Mutations of an antibody Fv against a gamma-butyrobetaine hydroxylase-like domain

The target was a gamma-butyrobetaine hydroxylase-like N-terminal domain-containing protein from unclassified Chloroflexota, and the sequence used may represent one domain of it. The site consisted of loops and helical segments, with a hydrophobic phenylalanine–isoleucine pair among largely polar and charged residues. All structures and changes in binding came from a computational model that scored predicted interfaces; none was measured.

Target sequence: MEPEEIEVDRPKAEIRIKWNDGHAGYTELSTLRWNCPCAACKGEMGQPGRLAFINRLNPEETRLSRLEAVGLYALKPVWEDGHETGLYTYEHLRDLCQCEECMAAKPGKFKNRRLVG

Starting design: VH: DVQLQESGPSLVKPSQTLSLTCSVTGDSISSDVWSWIRKFPGNRLEYMGYVNNEGKTSYNPSLKSRISITRDTSKNQYYLDLNSVTTEDTATYYCANQYFDYWGQGTLVTVSA VL: DIVLTQSPATLSVTPGNSVSLSCRASQSIERQLHWYQQKSHESPRLLIKYANKRESGIPSRFRGRGRGTRFRLSINSVETEDFGMYFCQQLYGVNRTFGGGTKLEIK

This is the structural model for those sequences.
């Protein structure tokens, strides 16, 4: 499954995606950053990354400078704090959808949201 | 406004445990990650470690065997214990939040016989 | 551990002149570098976040730049209240290390 339309909604701080299966959803930019898959953020080889040890992000860490497509399979956010090493596959992005239907299908996935501020 | 204040003894004998308290006002300590930093007489800063809202800690490897950072959310305080101190642990000790935009005023601790 | 090397150790300057302070990281830290000022008998004061973002209330004569392993803090037209210690700190790693500092003093 692939995105047909991708919009960065800066006033709402979301990315909004219309998928080729007809689904239309969104992910908050803070959720996107908290789920950054890069080694520094998520960790690797049994070692936790930096996100395991913090409970708050600064505003600069959740604002996009730009959003780049990578091949036909992923997006790369470029954040205002200079971070750009997170590569989000379309499968990963679909899993991060926060619309009511997707949240109902994955109860508890987004509860106790970690802070921005 | 968030304010942090260190408290504890100003003099500790070698081999004892240095124990400090950071009192936080203006915010709940469960909403941030809280750090200890120290400044040696030669103006060198050393990051010591932190405790997060889940009680998880991360310590400077140079202190790993001697340091403990804990918290008490009911008192809105977090604590530093540094075991087996020597004169090389003489420093001004600071508490600070996760991104170091709020610092305490610092407390000088002298380790001397 | 990520080592930050600040140079020079001491800068002597006449007020009104400009200076540039260096911070070098032992590995890429992207722009995850903050700058602090510490005057005698005071707590450190955050000046610059993420290499080039001035903290609210910091005068525009303070400018940060760099990414990766090389960073600079510039102070244009140094004022008498600017003298003191300047530290860089990285927040890329879990162990959030500081540089050794640069003392800015009156010439």
């Amino acid at each position: 499954m692939e995105p047909e339309e991708i919009e960065v909604d800066r006033p709402k701080a979301e990315i909004r995606i219309k998928w080729n299966d007809g689904h239309a959803g969104y992910t908050e930019l803070s959720t996107l950053r908290w789920n950054c898959p890069c080694a520094a953020c998520k960790g690797e080889m049994g070692q936790p990354g930096r996100l395991a040890f913090i409970n708050r992000l600064n505003p600069e860490e959740t604002r996009l400078s730009r959003l780049e497509a990578v091949g036909l399979y992923a997006l790369k956010p470029v954040w205002e704090d200079g971070h750009e090493t997170g590569l989000y596959t379309y499968e990963h992005l679909r899993d991060l959808c926060q619309c009511e239907e997707c949240m109902a299908a994955k109860p508890g996935k987004f509860k106790n949201r970690r802070l921005v501020g | 406004d968030v304010q942090l204040q260190e408290s504890g003894p100003s003099l500790v004998k070698p081999s004892q445990t240095l124990s400090l308290t950071c009192s936080v006002t203006g915010d709940s300590i469960s909403s941030d990650v809280w750090s200890w930093i120290r400044k040696f007489p030669g103006n060198r800063l050393e990051y010591m470690g932190y405790v997060n809202n889940e009680g998880k800690t991360s310590y400077n490897p140079s202190l790993k065997s001697r340091i403990s950072i804990t918290r008490d959310t009911s008192k809105n305080q977090y604590y530093l214990d540094l075991n087996s101190v020597t004169t090389e642990d003489t420093a001004t000790y600071y508490c600070a939040n996760q991104y170091f935009d709020y610092w305490g005023q610092g407390t000088l601790v002298t380790v001397s016989a | 551990d990520i080592v930050l090397t600040q140079s020079p150790a001491t800068l002597s300057v006449t007020p009104g002149n400009s200076v540039s302070l260096s911070c070098r990281a032992s590995q890429s830290i992207e722009r995850q570098l903050h700058w602090y000022q510490q005057k005698s008998h005071e707590s450190p004061r955050l000046l610059i976040k993420y290499a080039n973002k001035r903290e609210s209330g910091i005068p525009s004569r303070f400018r940060g730049r760099g990414r990766g392993t090389r960073f600079r803090l510039s102070i244009n037209s140094v004022e008498t209240e600017d003298f003191g210690m300047y530290f860089c700190q990285q927040l890329y790693g879990v162990n959030r290390t500081f540089g050794g500092g640069t003392k800015l003093e009156i010439k």

Residues were numbered sequentially along each chain, not by an antibody numbering scheme. In the starting model, the heavy chain engaged the target from Phe53 to Glu61, while the light chain mainly met target Asn58, Glu60, Glu61 and the acidic loop from Glu80 to Glu84. Each design was made from and compared with the reference, meaning the best design so far, initially the starting one.

Design 1. Heavy glutamine 98 to glutamate and heavy tyrosine 99 to asparagine were together predicted to weaken binding greatly. In the reference, both CDR-H3 residues hydrogen-bonded to the backbone of target Arg56. Heavy Gln98 also lay against target Ile54, while heavy Tyr99 rested on target Asn58 and hydrogen-bonded to Glu61. The mutant could not be placed reliably, so its contacts were unknown, but asparagine was probably too short to span the tyrosine's partners.

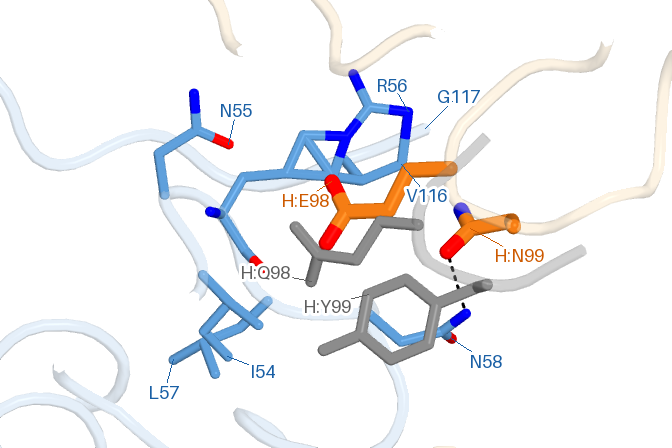
Heavy glutamine 98 to glutamate and tyrosine 99 to asparagine near target Ile54, Arg56 and Asn58, with old side chains gray, new ones orange and target residues blue. Only one of the repeated predictions is pictured each time, with dashes for its possible hydrogen bonds; the text goes by what most predictions agree on, which may be fewer bonds.

Design 2. With heavy asparagine 97 to arginine and light tyrosine 50 to histidine, the design was far inferior by the score. Heavy Asn97 had only grazed target Arg56, whereas light Tyr50, in CDR-L2, had hydrogen-bonded to target Asn58 and packed against it, Glu60, Glu61 and Asp81. No dependable binding geometry emerged. The new arginine may have repelled target Arg56, and the smaller histidine ring may have covered less surface.

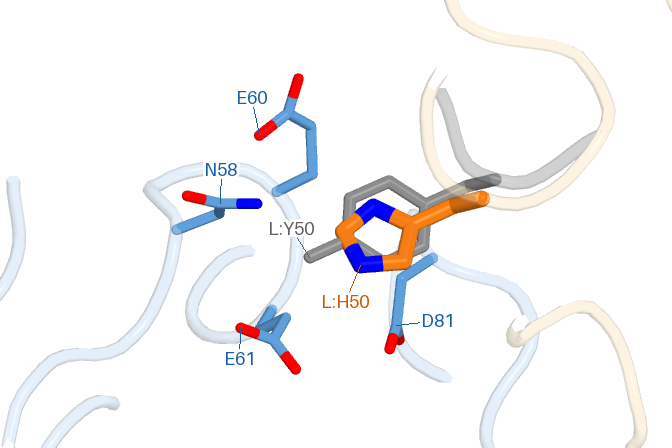
Light tyrosine 50 to histidine, with target Asn58, Glu60, Glu61 and Asp81.

Design 3. Heavy aspartate 32 to tryptophan, paired with heavy tyrosine 99 to glutamine, was computed to be highly unfavorable. Heavy Asp32, in CDR-H1, had formed a salt bridge with target Arg56, which neutral tryptophan could not reproduce. Glutamine could still form hydrogen bonds but lacked the ring that had rested on target Asn58. Either loss may have mattered, although the modelled complex was too uncertain to show it.

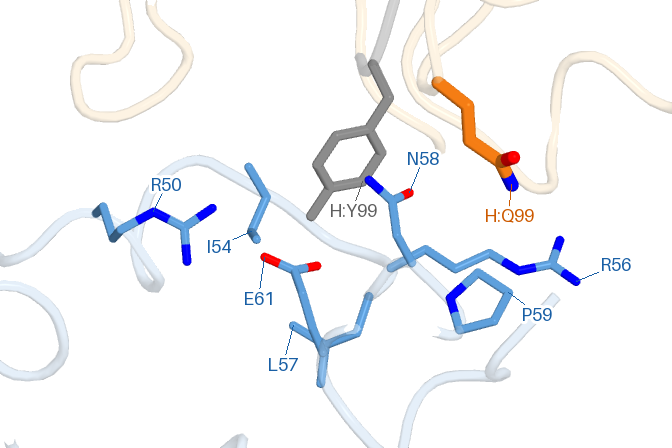
Heavy tyrosine 99 to glutamine, with target Arg50, Arg56, Asn58 and Glu61.

Design 4. Three heavy-chain mutations, tyrosine 50 to asparagine, threonine 57 to aspartate and tyrosine 99 to lysine, were predicted to weaken binding. In CDR-H2, heavy Tyr50 had packed against target Phe53 and hydrogen-bonded to its backbone, while heavy Thr57 had only brushed that residue. The new contacts could not be assigned. Removing two aromatic rings plausibly cost more packing than any attraction between the lysine and target Glu61 could repay.

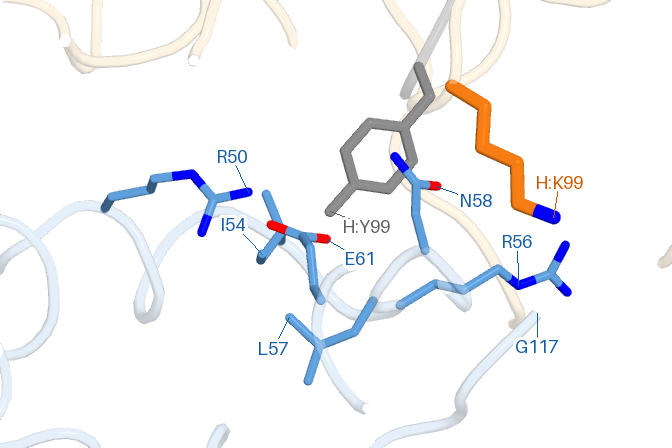
Heavy tyrosine 99 to lysine, with target Arg50, Arg56, Asn58 and Glu61.

Design 5. With heavy aspartate 32 to glutamate and heavy asparagine 53 to aspartate, the design was superior by the score and became the reference. Heavy Glu32 kept the salt bridge to target Arg56, and heavy Asp53, in CDR-H2, lay against target Asn55 as the asparagine had. These unchanged contacts did not explain the gain. Glutamate's longer reach, or the added negative charge near a basic part of the target, may have helped.

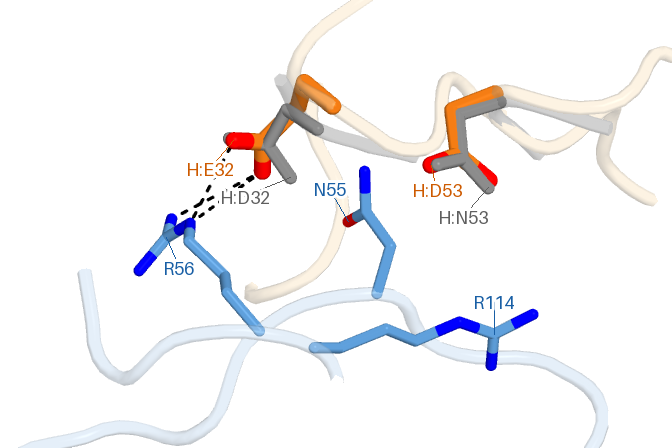
Heavy aspartate 32 to glutamate and asparagine 53 to aspartate, with target Asn55, Arg56 and Arg114.

Design 6. Heavy aspartate 101 to proline, light tyrosine 50 to histidine and light valine 94 to isoleucine were computed to be strongly unfavorable as a set. Heavy Asp101 had been in marginal contact with target Arg56, and light Val94, in CDR-L3, had packed against target Phe53. The mutant's placement was unreliable. Proline may have distorted CDR-H3, isoleucine may have crowded target Phe53, or histidine may have fallen short of the tyrosine's broad packing, as suggested for design 2.

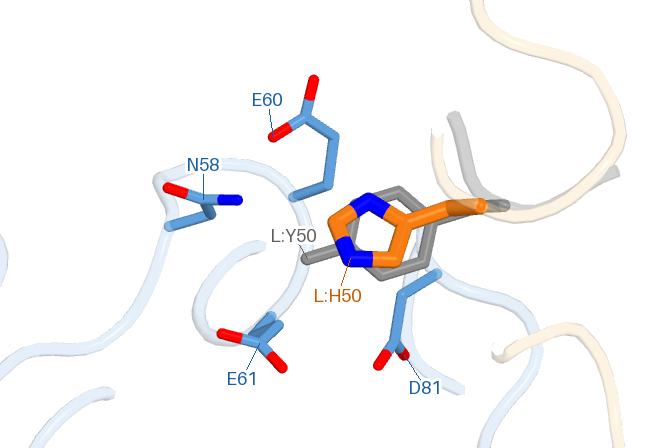
Light tyrosine 50 to histidine, overlaid on the reference pose, with target Asn58, Glu60, Glu61 and Asp81.

Design 7. Heavy lysine 56 to glutamate, heavy serine 58 to glutamate and light tyrosine 92 to histidine were predicted to strengthen binding, and all three were carried forward. In CDR-H2, heavy Glu58 packed against target Phe53, which the shorter serine had scarcely reached, while heavy position 56 had no persistent contact before or after. In CDR-L3, light Tyr92 had rested on target Ala40, whereas the histidine only skimmed Ala40 and Arg50. Elsewhere, the light Leu91 backbone gained a hydrogen bond to target Arg50, heavy Gln98 exchanged its bond to the target Arg56 backbone for one to Asn55, and heavy Tyr99 lost its packing against target Leu57. The benefit may have come from this wider adjustment and could not be assigned to one mutation.

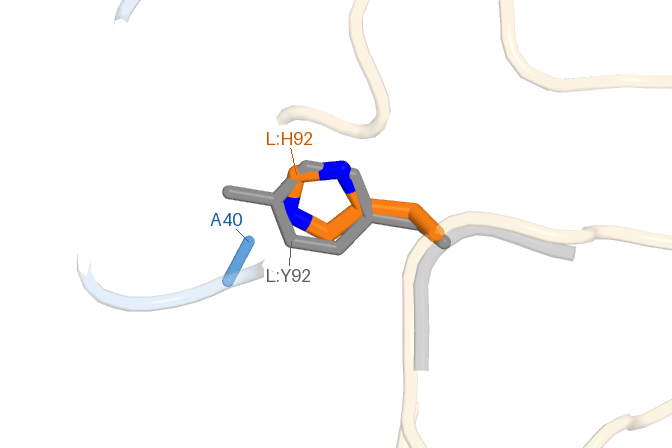
Light tyrosine 92 to histidine, with target Ala40.

Design 8. Heavy asparagine 97 to serine, heavy tyrosine 99 to arginine and light glutamate 30 to arginine gave a design markedly inferior by the score. In the reference, heavy Tyr99 hydrogen-bonded to target Arg50, Glu61 and the Arg56 backbone, and packed against Ile54, Arg56, Asn58 and Glu61. Light Glu30, in CDR-L1, hydrogen-bonded to target His83 and Thr85. No trustworthy complex was obtained, but arginine probably fitted the tyrosine's niche poorly, and the light-chain charge reversal may have disrupted the bonds there.

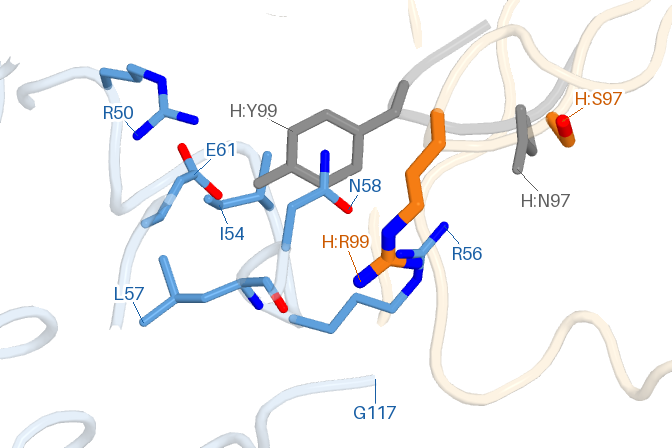
Heavy tyrosine 99 to arginine and asparagine 97 to serine, overlaid on the reference pose, with target Arg50, Arg56 and Glu61.

Design 9. Heavy tyrosine 50 to glutamine and light glutamine 32 to glutamate were predicted to weaken binding substantially. Heavy Gln50 hydrogen-bonded to the backbone of target Phe53 but lacked the tyrosine's packing there. Light Gln32, in CDR-L1, had hydrogen-bonded to the side chain and backbone of target Asp81; the glutamate instead bonded to target His83 and brought a like charge close to Asp81. Heavy Gln98 returned from target Asn55 to the Arg56 backbone, and the bonds from light Arg31 to target Glu80 and light Leu91 to target Arg50 disappeared. Repulsion and lost aromatic packing were both plausible causes.

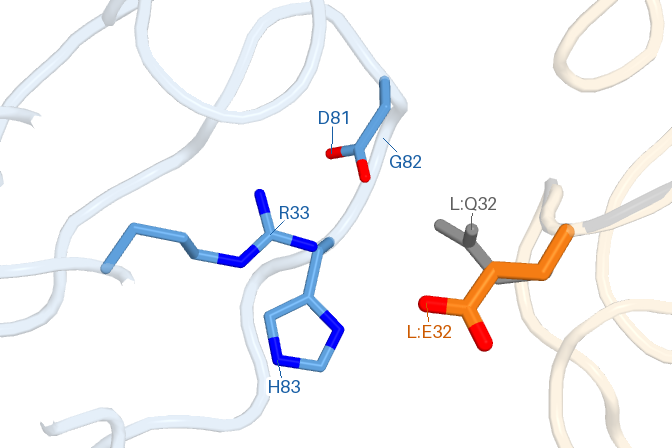
Light glutamine 32 to glutamate, with target Arg33, Asp81, Gly82 and His83.

Design 10. The combination of heavy aspartate 101 to threonine and light arginine 31 to tyrosine was computed to be very unfavorable. In this reference, heavy Asp101 formed a salt bridge with target Arg56, and light Arg31, in CDR-L1, hydrogen-bonded to the target Glu80 backbone and lay against Gly82. The new interface was uncertain, but each mutation removed a charge complementary to the nearby target surface, which may account for the result.

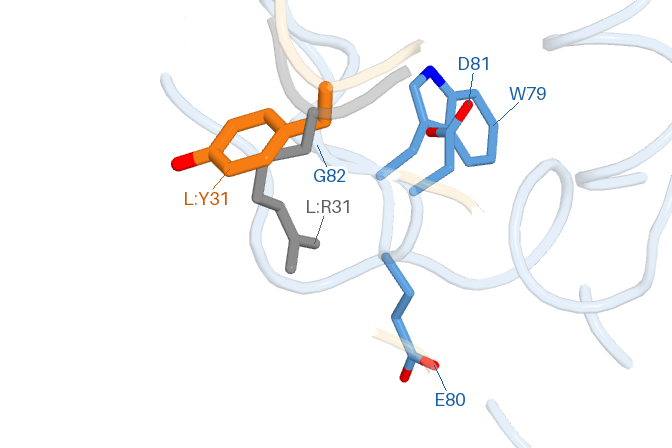
Light arginine 31 to tyrosine, with target Trp79, Glu80, Asp81 and Gly82.

Design 11. Heavy valine 33 to leucine and heavy threonine 57 to leucine were computed to be favorable, and this design became the reference. Heavy Leu33, in CDR-H1, packed against target Ile54 and Asn55 as valine had, while heavy position 57 remained without a lasting contact. Heavy Glu32 gained packing against target Arg56, as did light Lys49 against target Glu60. Heavy Tyr50 regained its hydrogen bond to the target Phe53 backbone, and the heavy Ser31 backbone lost one to target Asn55. The larger Leu33 may have filled the space better, although it was not tested alone.

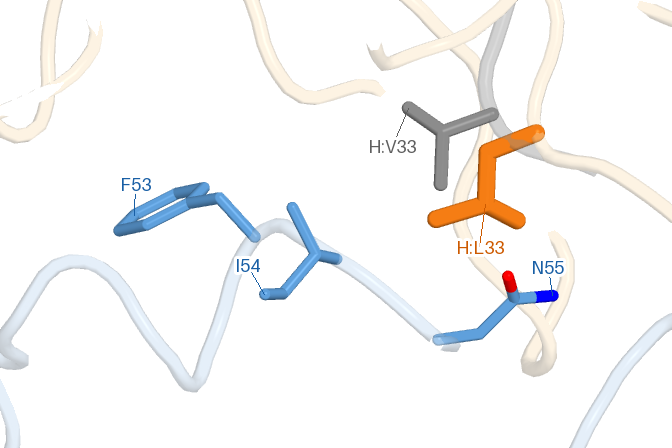
Heavy valine 33 to leucine, with target Phe53, Ile54 and Asn55.

Design 12. Heavy serine 30 to alanine and heavy serine 31 to aspartate left the design comparable by the score, and the reference was retained. Neither CDR-H1 serine had contacted the target consistently, nor did the alanine. Heavy Asp31 formed a new salt bridge with target Arg114, perhaps of little net value because charged groups give up favorable interactions with water when they pair.

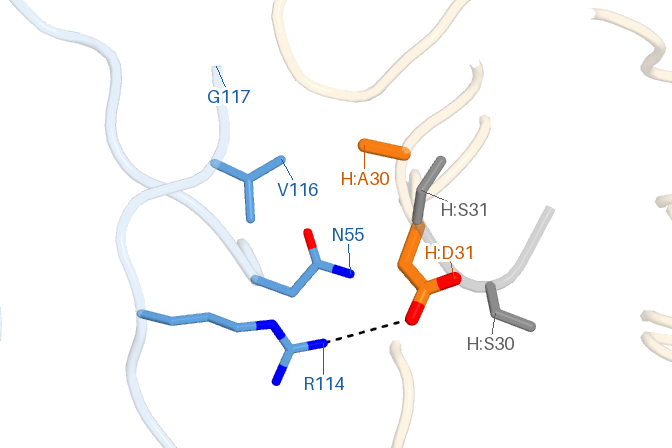
Heavy serine 30 to alanine and serine 31 to aspartate, with target Asn55 and Arg114.

Design 13. With heavy tyrosine 99 to leucine and light histidine 92 to serine, binding was predicted to weaken sharply. Heavy Leu99 still packed against target Arg56 and Asn58, but lost the tyrosine's hydrogen bonds and its packing against Ile54 and Glu61. Light Ser92, like the histidine, made only glancing contact with target Ala40 and Arg50. Heavy Gln98 and light Tyr50 gained packing against target Arg56 and Asn58, respectively, while light Lys49 lost it against target Glu60. The pattern suggested that hydrophobic bulk could not replace a ring bearing a hydroxyl, though the serine may also have contributed.

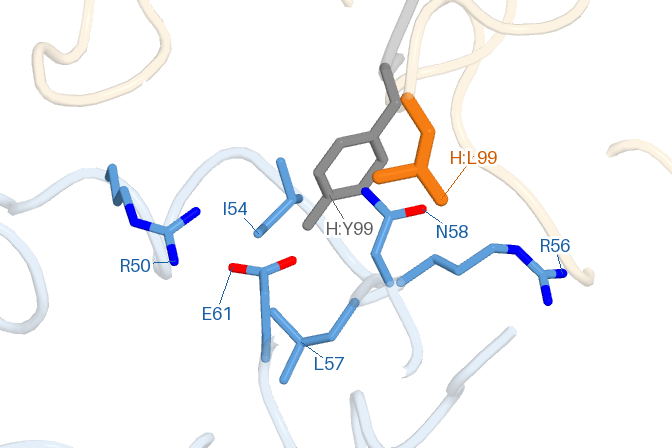
Heavy tyrosine 99 to leucine, with target Arg50, Ile54, Arg56, Asn58 and Glu61.

Design 14. Heavy leucine 33 to serine, heavy glutamine 98 to glutamate and light valine 94 to glycine made the design far inferior by the score. Heavy Leu33 and Gln98 had both packed against target Ile54, Gln98 had hydrogen-bonded to the side chain and backbone of target Asn55, and light Val94 had covered target Gly49 and Phe53. The mutant's orientation was unresolved. Smaller side chains presumably uncovered the hydrophobic pair, and glutamate, as in design 1, lacked the amide's hydrogen-bond donor.

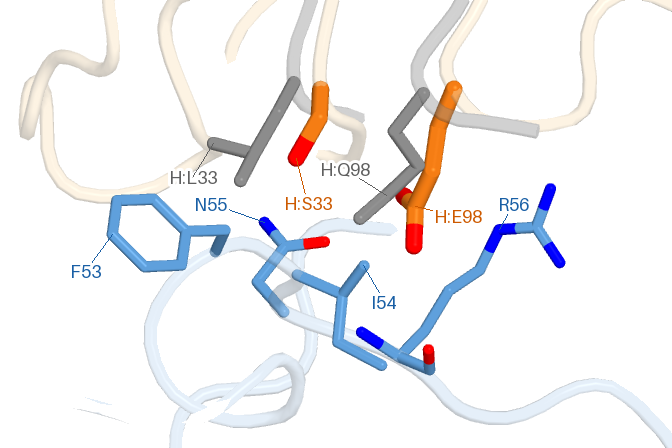
Heavy glutamine 98 to glutamate and leucine 33 to serine, overlaid on the reference pose, with target Phe53, Ile54, Asn55 and Arg56.

Design 15. Heavy serine 31 to tryptophan, heavy glutamate 32 to tryptophan and light glutamate 30 to histidine were computed to be strongly unfavorable. They removed the heavy Glu32 salt bridge to target Arg56 and replaced a light-chain residue that had packed against and hydrogen-bonded to target His83. The new contacts could not be established. Loss of the acid, shared with design 3, or crowding by adjacent tryptophans may have been responsible.

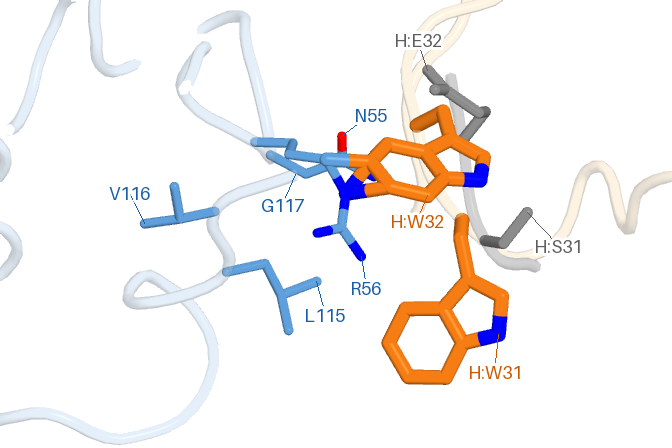
Heavy serine 31 to tryptophan and glutamate 32 to tryptophan, with target Asn55, Arg56 and Val116.

Design 16. Heavy glutamate 32 to threonine and heavy aspartate 53 to glutamate were predicted to weaken binding greatly. Heavy Glu32 had packed against and paired with target Arg56, and heavy Asp53 had hydrogen-bonded to target Asn55. The complex could not be modelled with confidence. A neutral residue at heavy position 32 again could not form the salt bridge, and the longer acid at position 53 may have been misaligned with its partner.

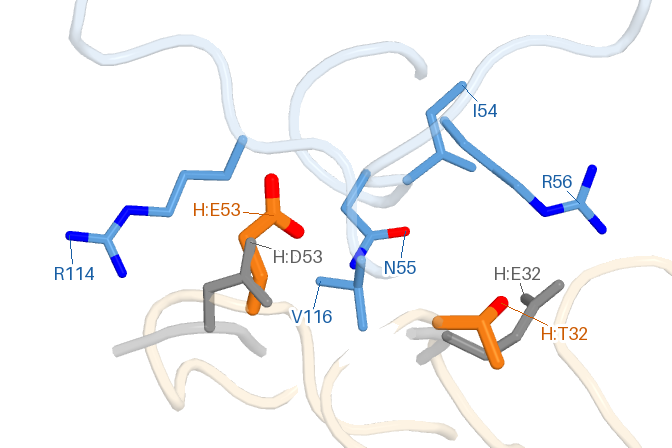
Heavy glutamate 32 to threonine and aspartate 53 to glutamate, overlaid on the reference pose, with target Asn55, Arg56 and Arg114.

Design 11 was the best overall, far superior to the start by the score and with a confidently predicted interface. It carried heavy Glu32, Leu33, Asp53, Glu56, Leu57 and Glu58, together with light His92.

Final design: VH: DVQLQESGPSLVKPSQTLSLTCSVTGDSISSELWSWIRKFPGNRLEYMGYVNDEGELEYNPSLKSRISITRDTSKNQYYLDLNSVTTEDTATYYCANQYFDYWGQGTLVTVSA VL: DIVLTQSPATLSVTPGNSVSLSCRASQSIERQLHWYQQKSHESPRLLIKYANKRESGIPSRFRGRGRGTRFRLSINSVETEDFGMYFCQQLHGVNRTFGGGTKLEIK

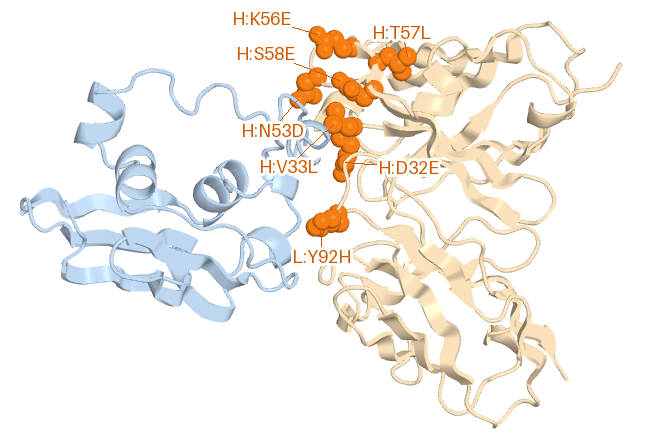
The final complex, with the target pale blue, the binder pale orange and side chains that differ from the start as orange spheres.

Because mutations were always combined, preferences at single positions remained inferences. Around target Phe53 and Ile54, the predictions favored aromatic or aliphatic cover from heavy Tyr50, heavy Leu33 and light Val94, joined by the long side chain of heavy Glu58. They favored acids at heavy positions 32 and 101 near target Arg56, and heavy Asp53 and the Gln98 amide as partners for target Asn55. Tyrosine, offering both packing and hydrogen bonds, was preferred at heavy position 99 and light position 50. Along the target's acidic surface, the favored designs kept basic light Arg31, Lys49, Lys53 and Arg67 and neutral light Gln32, with light Glu30 facing target His83. The predictions argued against replacing heavy Tyr50, heavy Tyr99 or light Tyr50, shrinking the hydrophobic cover, neutralizing the acids near target Arg56, or placing glutamate at heavy position 98 or light position 32.